Scientist: A valine on one of the target's strands is touched by both CDR2 and CDR3 of this nanobody. The target is a putative quinol monooxygenase from Vibrio.

Its sequence: MSNINIIATLHTSAFSKESVRTAMKTVESLSRLEDGCIKYDLYEISEEFKGLPSTGGDFLVIETWKDQESLDRHAKSEHFLNLVSKFNEEELKITVQIINKLK

The starting nanobody: QVQLVESGGGSVQAGGSLRLSCVASGDTSSIKTFGWFRQAPGKEREGVAALSRSGNITYYADSVKGRFTVSLDNAKNTVYLQMNSLKPEDTALYYCAASRDLASFLGFEGSFDYWGQGTQVTVSA

This is the structural model for those sequences.
Amino acid sequence: MSNINIIATLHTSAFSKESVRTAMKTVESLSRLEDGCIKYDLYEISEEFKGLPSTGGDFLVIETWKDQESLDRHAKSEHFLNLVSKFNEEELKITVQIINKLK
Amino acid sequence: QVQLVESGGGSVQAGGSLRLSCVASGDTSSIKTFGWFRQAPGKEREGVAALSRSGNITYYADSVKGRFTVSLDNAKNTVYLQMNSLKPEDTALYYCAASRDLASFLGFEGSFDYWGQGTQVTVSA
């Protein structure tokens, strides 16, 4: 069985960015306590380097989960569901990718 | 209780675009997630994209990110898959799927409750 690696990219509005930051710090702390969570690290996406392409988005989470069961439990957790219910589509969009390390 | 009907498949040359549609009917109020899957000849069916009903969570397979966009028109109960920059390896039978479980946004096939019949997409070199 292999770990599941995830990149989640969060897009916010000018009005919701600080509220999302606060909510995501809570989700980060609680997610790290879940059984099967190997990594859950929140980042703010930097705009400092002129001339580099920007993918957009305001925050990024790098996650590693032990297995699909652990990730499924996370997606049903109170802290994740509270996050999703707190913000509407205009305030928070999350794009999720499952990624694999190249050999 | 829920019926899903795909349309918009067809043949296109590499680099082209297609838009798939999936109309959901029946008891759709319990649906929390929609997904698109595809199966190429001789391969296992794989998740392509998924979208929460609220529209605020999306998933894309690595092979299609940046080229495909999933969206939902709640007024029409219609899920779309916009496919741009198509490649021959995108040739497959494309299925619409729906789930009563929000966690299905992760794109795992076994979590989806309802499935369409599929629409063929063929991309020629």

Numbering is sequential along each chain, with no antibody scheme. How is the interface arranged?

Colleague: The structures and effects all come from prediction, so real binding may differ. The valine is the target's Val96. The nanobody's CDR2 and adjoining framework pair with its strand through backbone hydrogen bonds, while CDR3 lies against the neighboring helices. Each round is compared with the best design so far.

Scientist: What does the first round, Tyr59Ile/Phe105Tyr, do?

Colleague: Predicted affinity is about the same, so neither substitution stays. In CDR2, isoleucine keeps the tyrosine's contacts with the target's Val96 and Ile98. In CDR3, tyrosine meets the target's Ala75, Phe80 and Val96, as phenylalanine does.

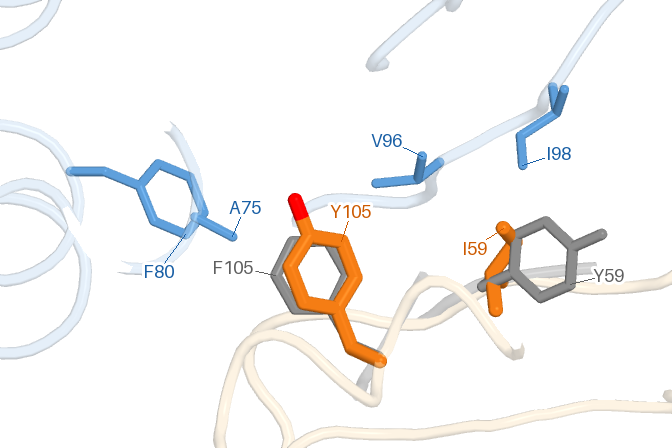
Tyr59Ile/Phe105Tyr beside the target's Ala75, Phe80, Val96 and Ile98, with old side chains gray, new ones orange and target residues blue. Dashes in these pictures mark polar contacts in a single prediction; the discussion ignores those that don't recur across predictions.

Scientist: And Leu106Ser, in CDR3?

Colleague: It lowers predicted affinity. The leucine rests against the target's Leu71, and the serine variant cannot be placed reliably. A small polar side chain probably leaves that greasy surface uncovered.

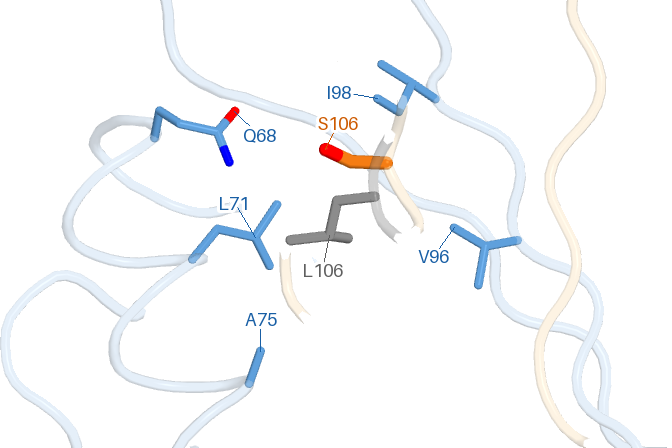
Leu106Ser with the target's Leu71, Ala75 and Val96.

Scientist: How about Tyr59Lys/Leu102Thr?

Colleague: Predicted affinity is lower, and the binding position is uncertain. Lysine would bring a charge near the target's nonpolar Val96 and Ile98, while Leu102 in CDR3 only grazes the target's Leu81 and Val84. Either substitution could be responsible.

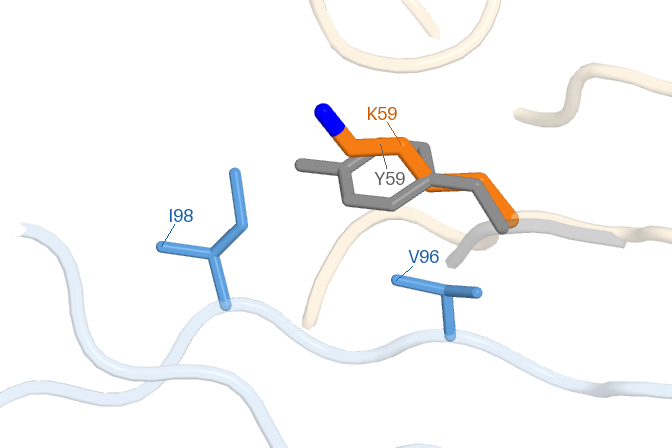
Tyr59Lys near the target's Val96 and Ile98.

Scientist: What about Leu102Val alone?

Colleague: There is little change in predicted affinity, and the starting design stays. The leucine's marginal contact suggests there is little to lose, though the variant's placement is too doubtful to interpret.

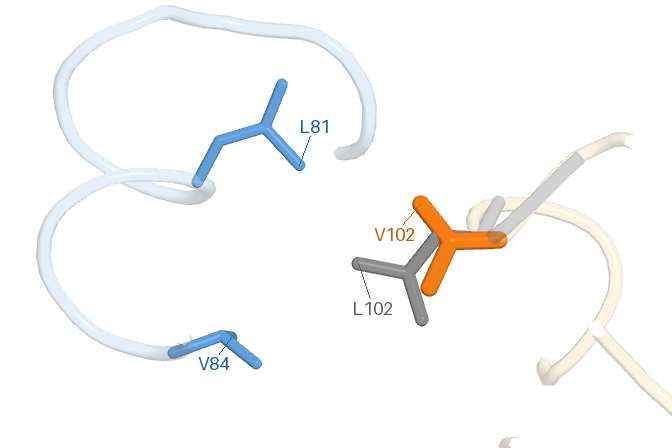
Leu102Val near the target's Leu81 and Val84.

Scientist: Where does Asn56Gln, in CDR2, leave things?

Colleague: Predicted affinity is far higher, making this the best design so far. Asparagine hydrogen-bonds to the backbone of the target's Phe87. Glutamine keeps that bond and the main-chain pairing with the target's Ile94, and also touches its Val84 and bonds to that residue's backbone. The extra methylene seems to bring the amide within reach, although the binder's Ile57 loses contact with Val84.

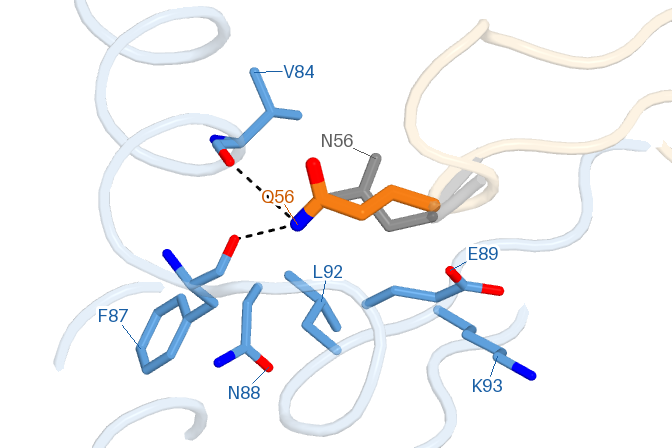
Asn56Gln among the target's Val84, Phe87, Asn88 and Leu92.

Scientist: With Gln56 in place, what does Phe108Leu do in CDR3?

Colleague: The prediction is for lower affinity. Phenylalanine spans the target's Gln68, Leu71 and Ile98, whereas leucine reaches only Gln68. Being hydrophobic is apparently not enough without the ring's breadth.

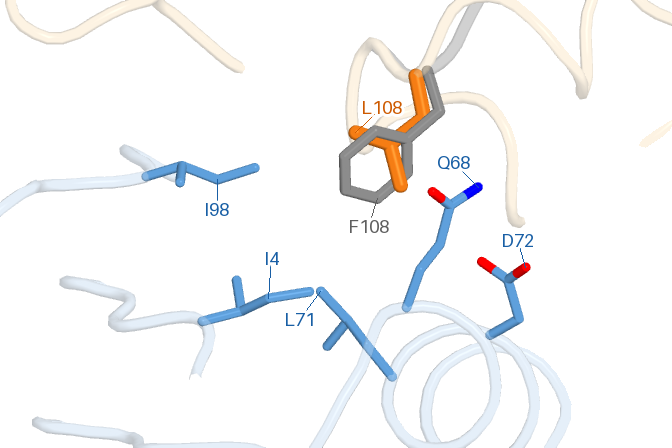
Phe108Leu with the target's Gln68, Leu71 and Ile98.

Scientist: And the pair Gly55Asn/Phe108Leu?

Colleague: Far lower predicted affinity results, with no dependable placement. Gly55 in CDR2 just skims the target's Glu89 and Lys93. Since Phe108Leu alone costs less, asparagine probably adds to the loss, perhaps because the loop needs glycine's flexibility or small size.

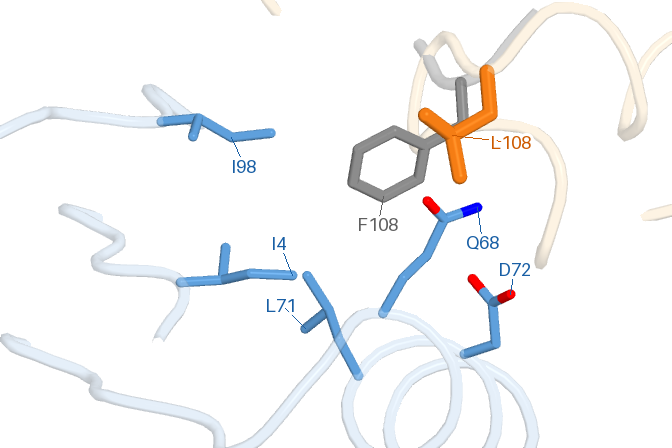
Phe108Leu, laid onto the earlier design's pose, near the target's Gln68, Leu71 and Ile98.

Scientist: How does Tyr59Asn/Phe108His fare?

Colleague: It has lower predicted affinity. Asn59 keeps the target's Val96 but loses Ile98. His108 touches and hydrogen-bonds to the target's Gln68, yet gives up Leu71 and Ile98. The new bond may not repay the lost nonpolar contact, but the two effects cannot be separated.

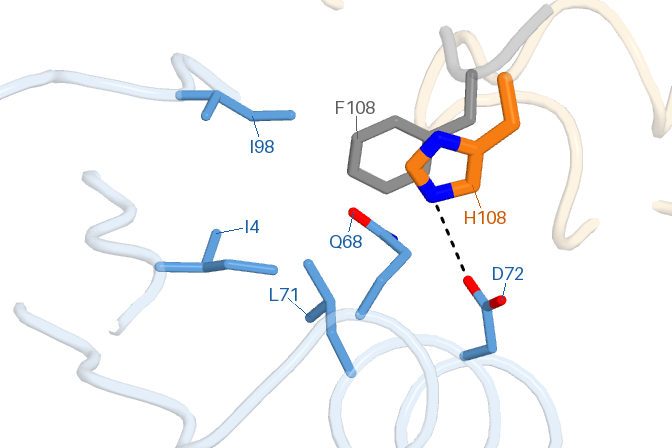
Phe108His with the target's Gln68, Leu71 and Ile98.

Scientist: What happens with Gln56Trp/Tyr59Ile?

Colleague: Predicted affinity comes out far lower, and the complex is poorly defined. Tryptophan is bulky and lacks the amide that bonds to the target's backbone at Val84 and Phe87. That makes it the likelier cause, since Ile59 is tolerated in the first round, though neither is tested alone.

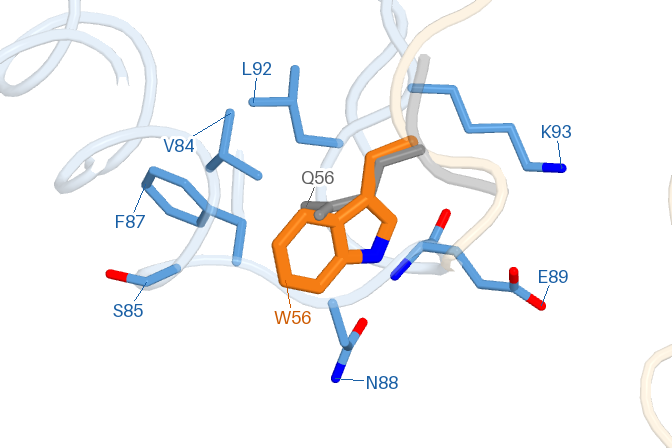
Gln56Trp among the target's Val84, Phe87, Asn88 and Glu89.

Scientist: And Tyr59Ser by itself?

Colleague: Predicted affinity is higher, so Ser59 joins Gln56 in the best design so far. Serine still touches the target's Val96 but no longer Ile98. The contacts do not explain the gain, though they suggest that the ring is dispensable.

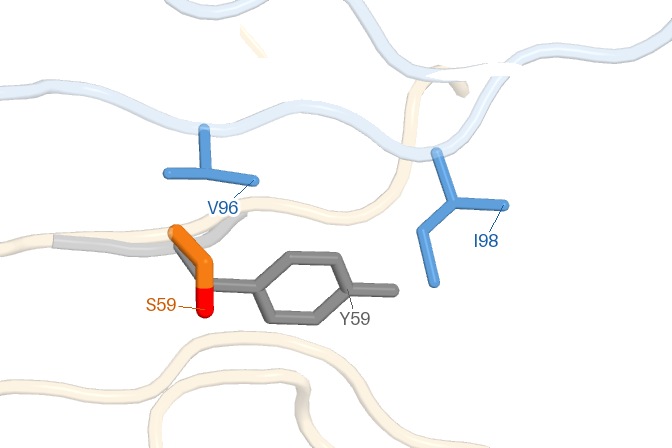
Tyr59Ser beside the target's Val96 and Ile98.

Scientist: What comes of Ile57Leu/Leu106Tyr?

Colleague: This pair gives higher predicted affinity, and both substitutions carry forward. In CDR2, Leu57 keeps isoleucine's contacts with the target's Phe80 and Ile94 and regains Val84. In CDR3, Leu106 by now touches the target's Leu71 and Ala75, and tyrosine extends that to Ile6 and Val96. The binder's Phe108 also reaches the target's Ile4, while its Ala103 and Phe105 give up some helix contact. Fuller coverage of nonpolar surface probably helps, but neither substitution can be credited alone.

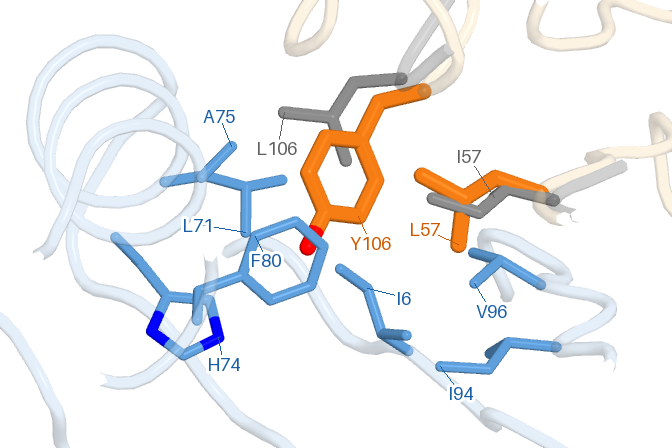
Ile57Leu/Leu106Tyr with the target's Ile6, Leu71, Ala75, Phe80, Ile94 and Val96.

Scientist: How does Leu57Met compare?

Colleague: Its predicted affinity is far lower. Methionine touches the same target residues, Phe80, Val84 and Ile94, so the contacts leave the drop unexplained. A flexible, unbranched chain may fit less snugly than leucine or isoleucine.

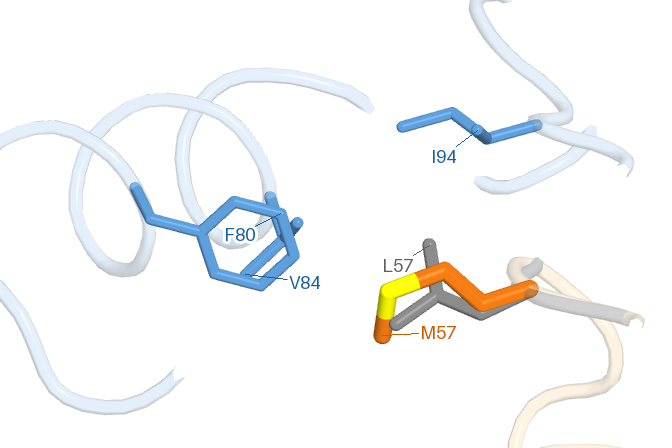
Leu57Met against the target's Phe80, Val84 and Ile94.

Scientist: What about Phe108Ser?

Colleague: Affinity is predicted to be lower. The ring covers the target's Ile4, Gln68, Leu71 and Ile98, while serine only brushes Gln68. As with leucine and histidine, the nonpolar patch loses its partner, which plausibly accounts for the result.

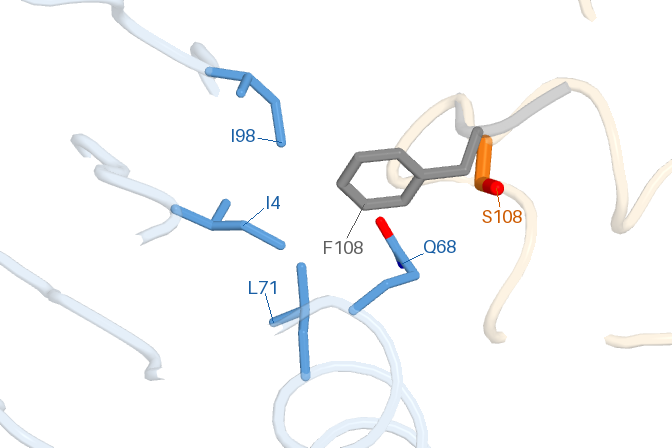
Phe108Ser with the target's Ile4, Gln68, Leu71 and Ile98.

Scientist: And Ser54Thr, in CDR2?

Colleague: Predicted affinity hardly moves, so serine stays. Both side chains make only glancing contact with the target's Glu89, and the added methyl seems to find nothing to rest against.

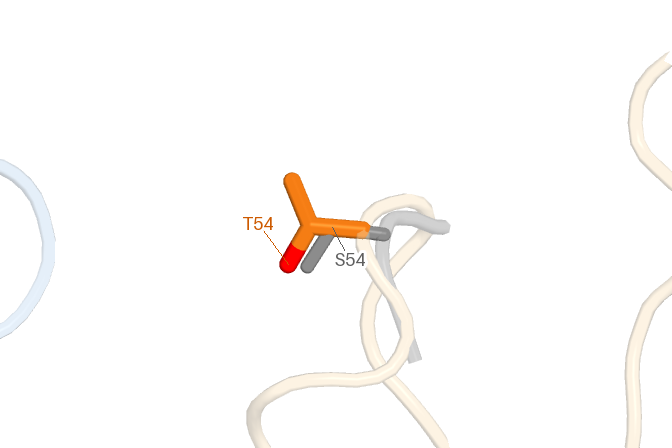
Ser54Thr, with no target residue close enough to be drawn.

Scientist: What does Thr58Val do in the same loop?

Colleague: It leaves predicted affinity roughly level and is not kept. Valine loses threonine's hydrogen bond to the target's Thr95 but preserves the backbone pairing with Ile94 and Val96, and the binder's Gln56 gains contact with the target's Asn88. The main chain appears to matter more here than the hydroxyl.

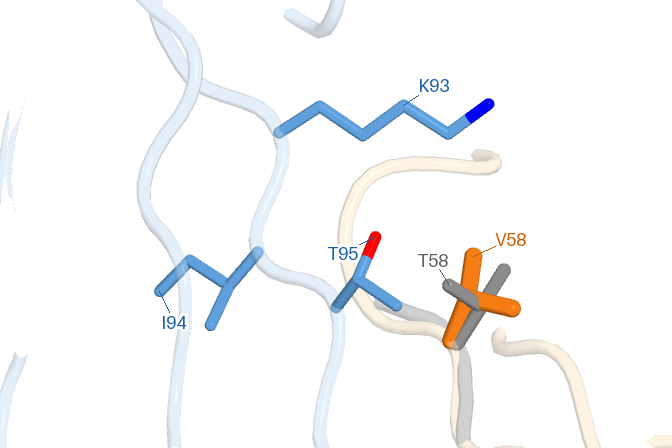
Thr58Val beside the target's Lys93, Ile94 and Thr95.

Scientist: How about Ser59Pro?

Colleague: Here predicted affinity is far lower, with no trustworthy placement. Serine touches the target's Val96 and sits between the binder's Thr58 and Tyr60, which both bond to the target's backbone. Proline restricts the main chain and lacks an amide hydrogen, so it probably distorts this paired strand.

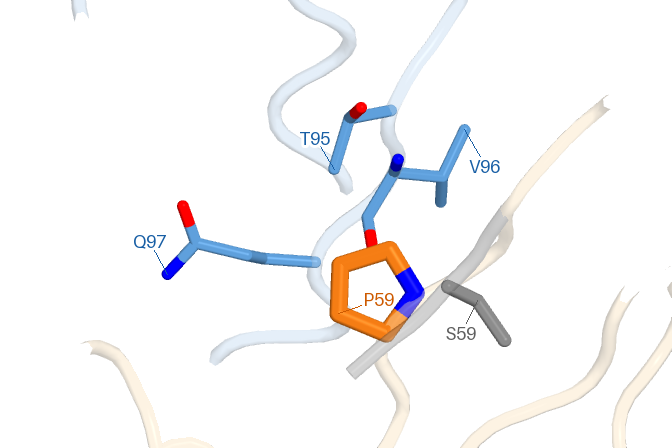
Ser59Pro, laid onto the earlier design's pose, beside the target's Thr95, Val96 and Gln97.

Scientist: And Ser59Asp/Tyr106Gln?

Colleague: That also gives far lower predicted affinity, and the arrangement is uncertain. Aspartate would put a charge by the target's Val96, and glutamine removes the ring that covers its Ile6, Leu71, Ala75 and Val96. Both look ill-suited to nonpolar surroundings, but their shares are unknown.

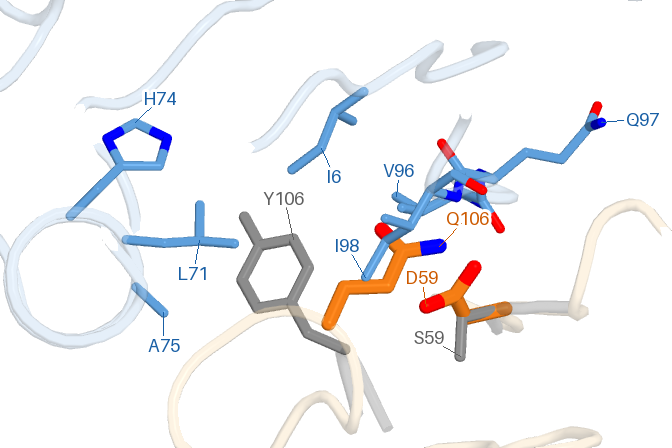
Ser59Asp/Tyr106Gln, laid onto the earlier design's pose, near the target's Ile6, Leu71, Ala75 and Val96.

Scientist: Which design is best overall?

Colleague: The one carrying Asn56Gln/Ile57Leu/Tyr59Ser/Leu106Tyr. Its predicted affinity is far higher than the starting design's, and its interface is modelled with confidence.

Its sequence: QVQLVESGGGSVQAGGSLRLSCVASGDTSSIKTFGWFRQAPGKEREGVAALSRSGQLTSYADSVKGRFTVSLDNAKNTVYLQMNSLKPEDTALYYCAASRDLASFYGFEGSFDYWGQGTQVTVSA

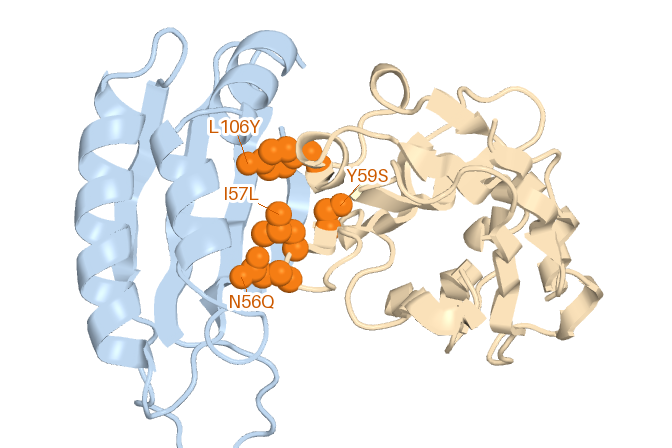
The final complex, with the target pale blue, the binder pale orange and side chains that differ from the start as orange spheres.

Scientist: So what does this target want from a binder?

Colleague: The predictions favor a strand that pairs with the target's Ile94 and Val96 through binder positions 56, 58 and 60. On that strand they favor glutamine at 56 to reach the target's backbone around Val84 and Phe87, a branched hydrophobic residue such as leucine at 57, and small, uncharged serine at 59. In CDR3 they favor aromatic rings at 105, 106 and 108, covering the nonpolar surface between the target's helices and strands. The binder's Lys65 hydrogen-bonds to the target's Gln97 and its Asp101 forms a salt bridge with the target's Lys76, though neither is varied. Conservative changes at 54, 58 and 102 make little difference.

The predictions argue against methionine at 57, proline at 59, serine at 106 and giving up phenylalanine at 108. Less certainly, since these appear only in pairs, they also disfavor asparagine at 55, tryptophan at 56, a charge at 59 and glutamine at 106.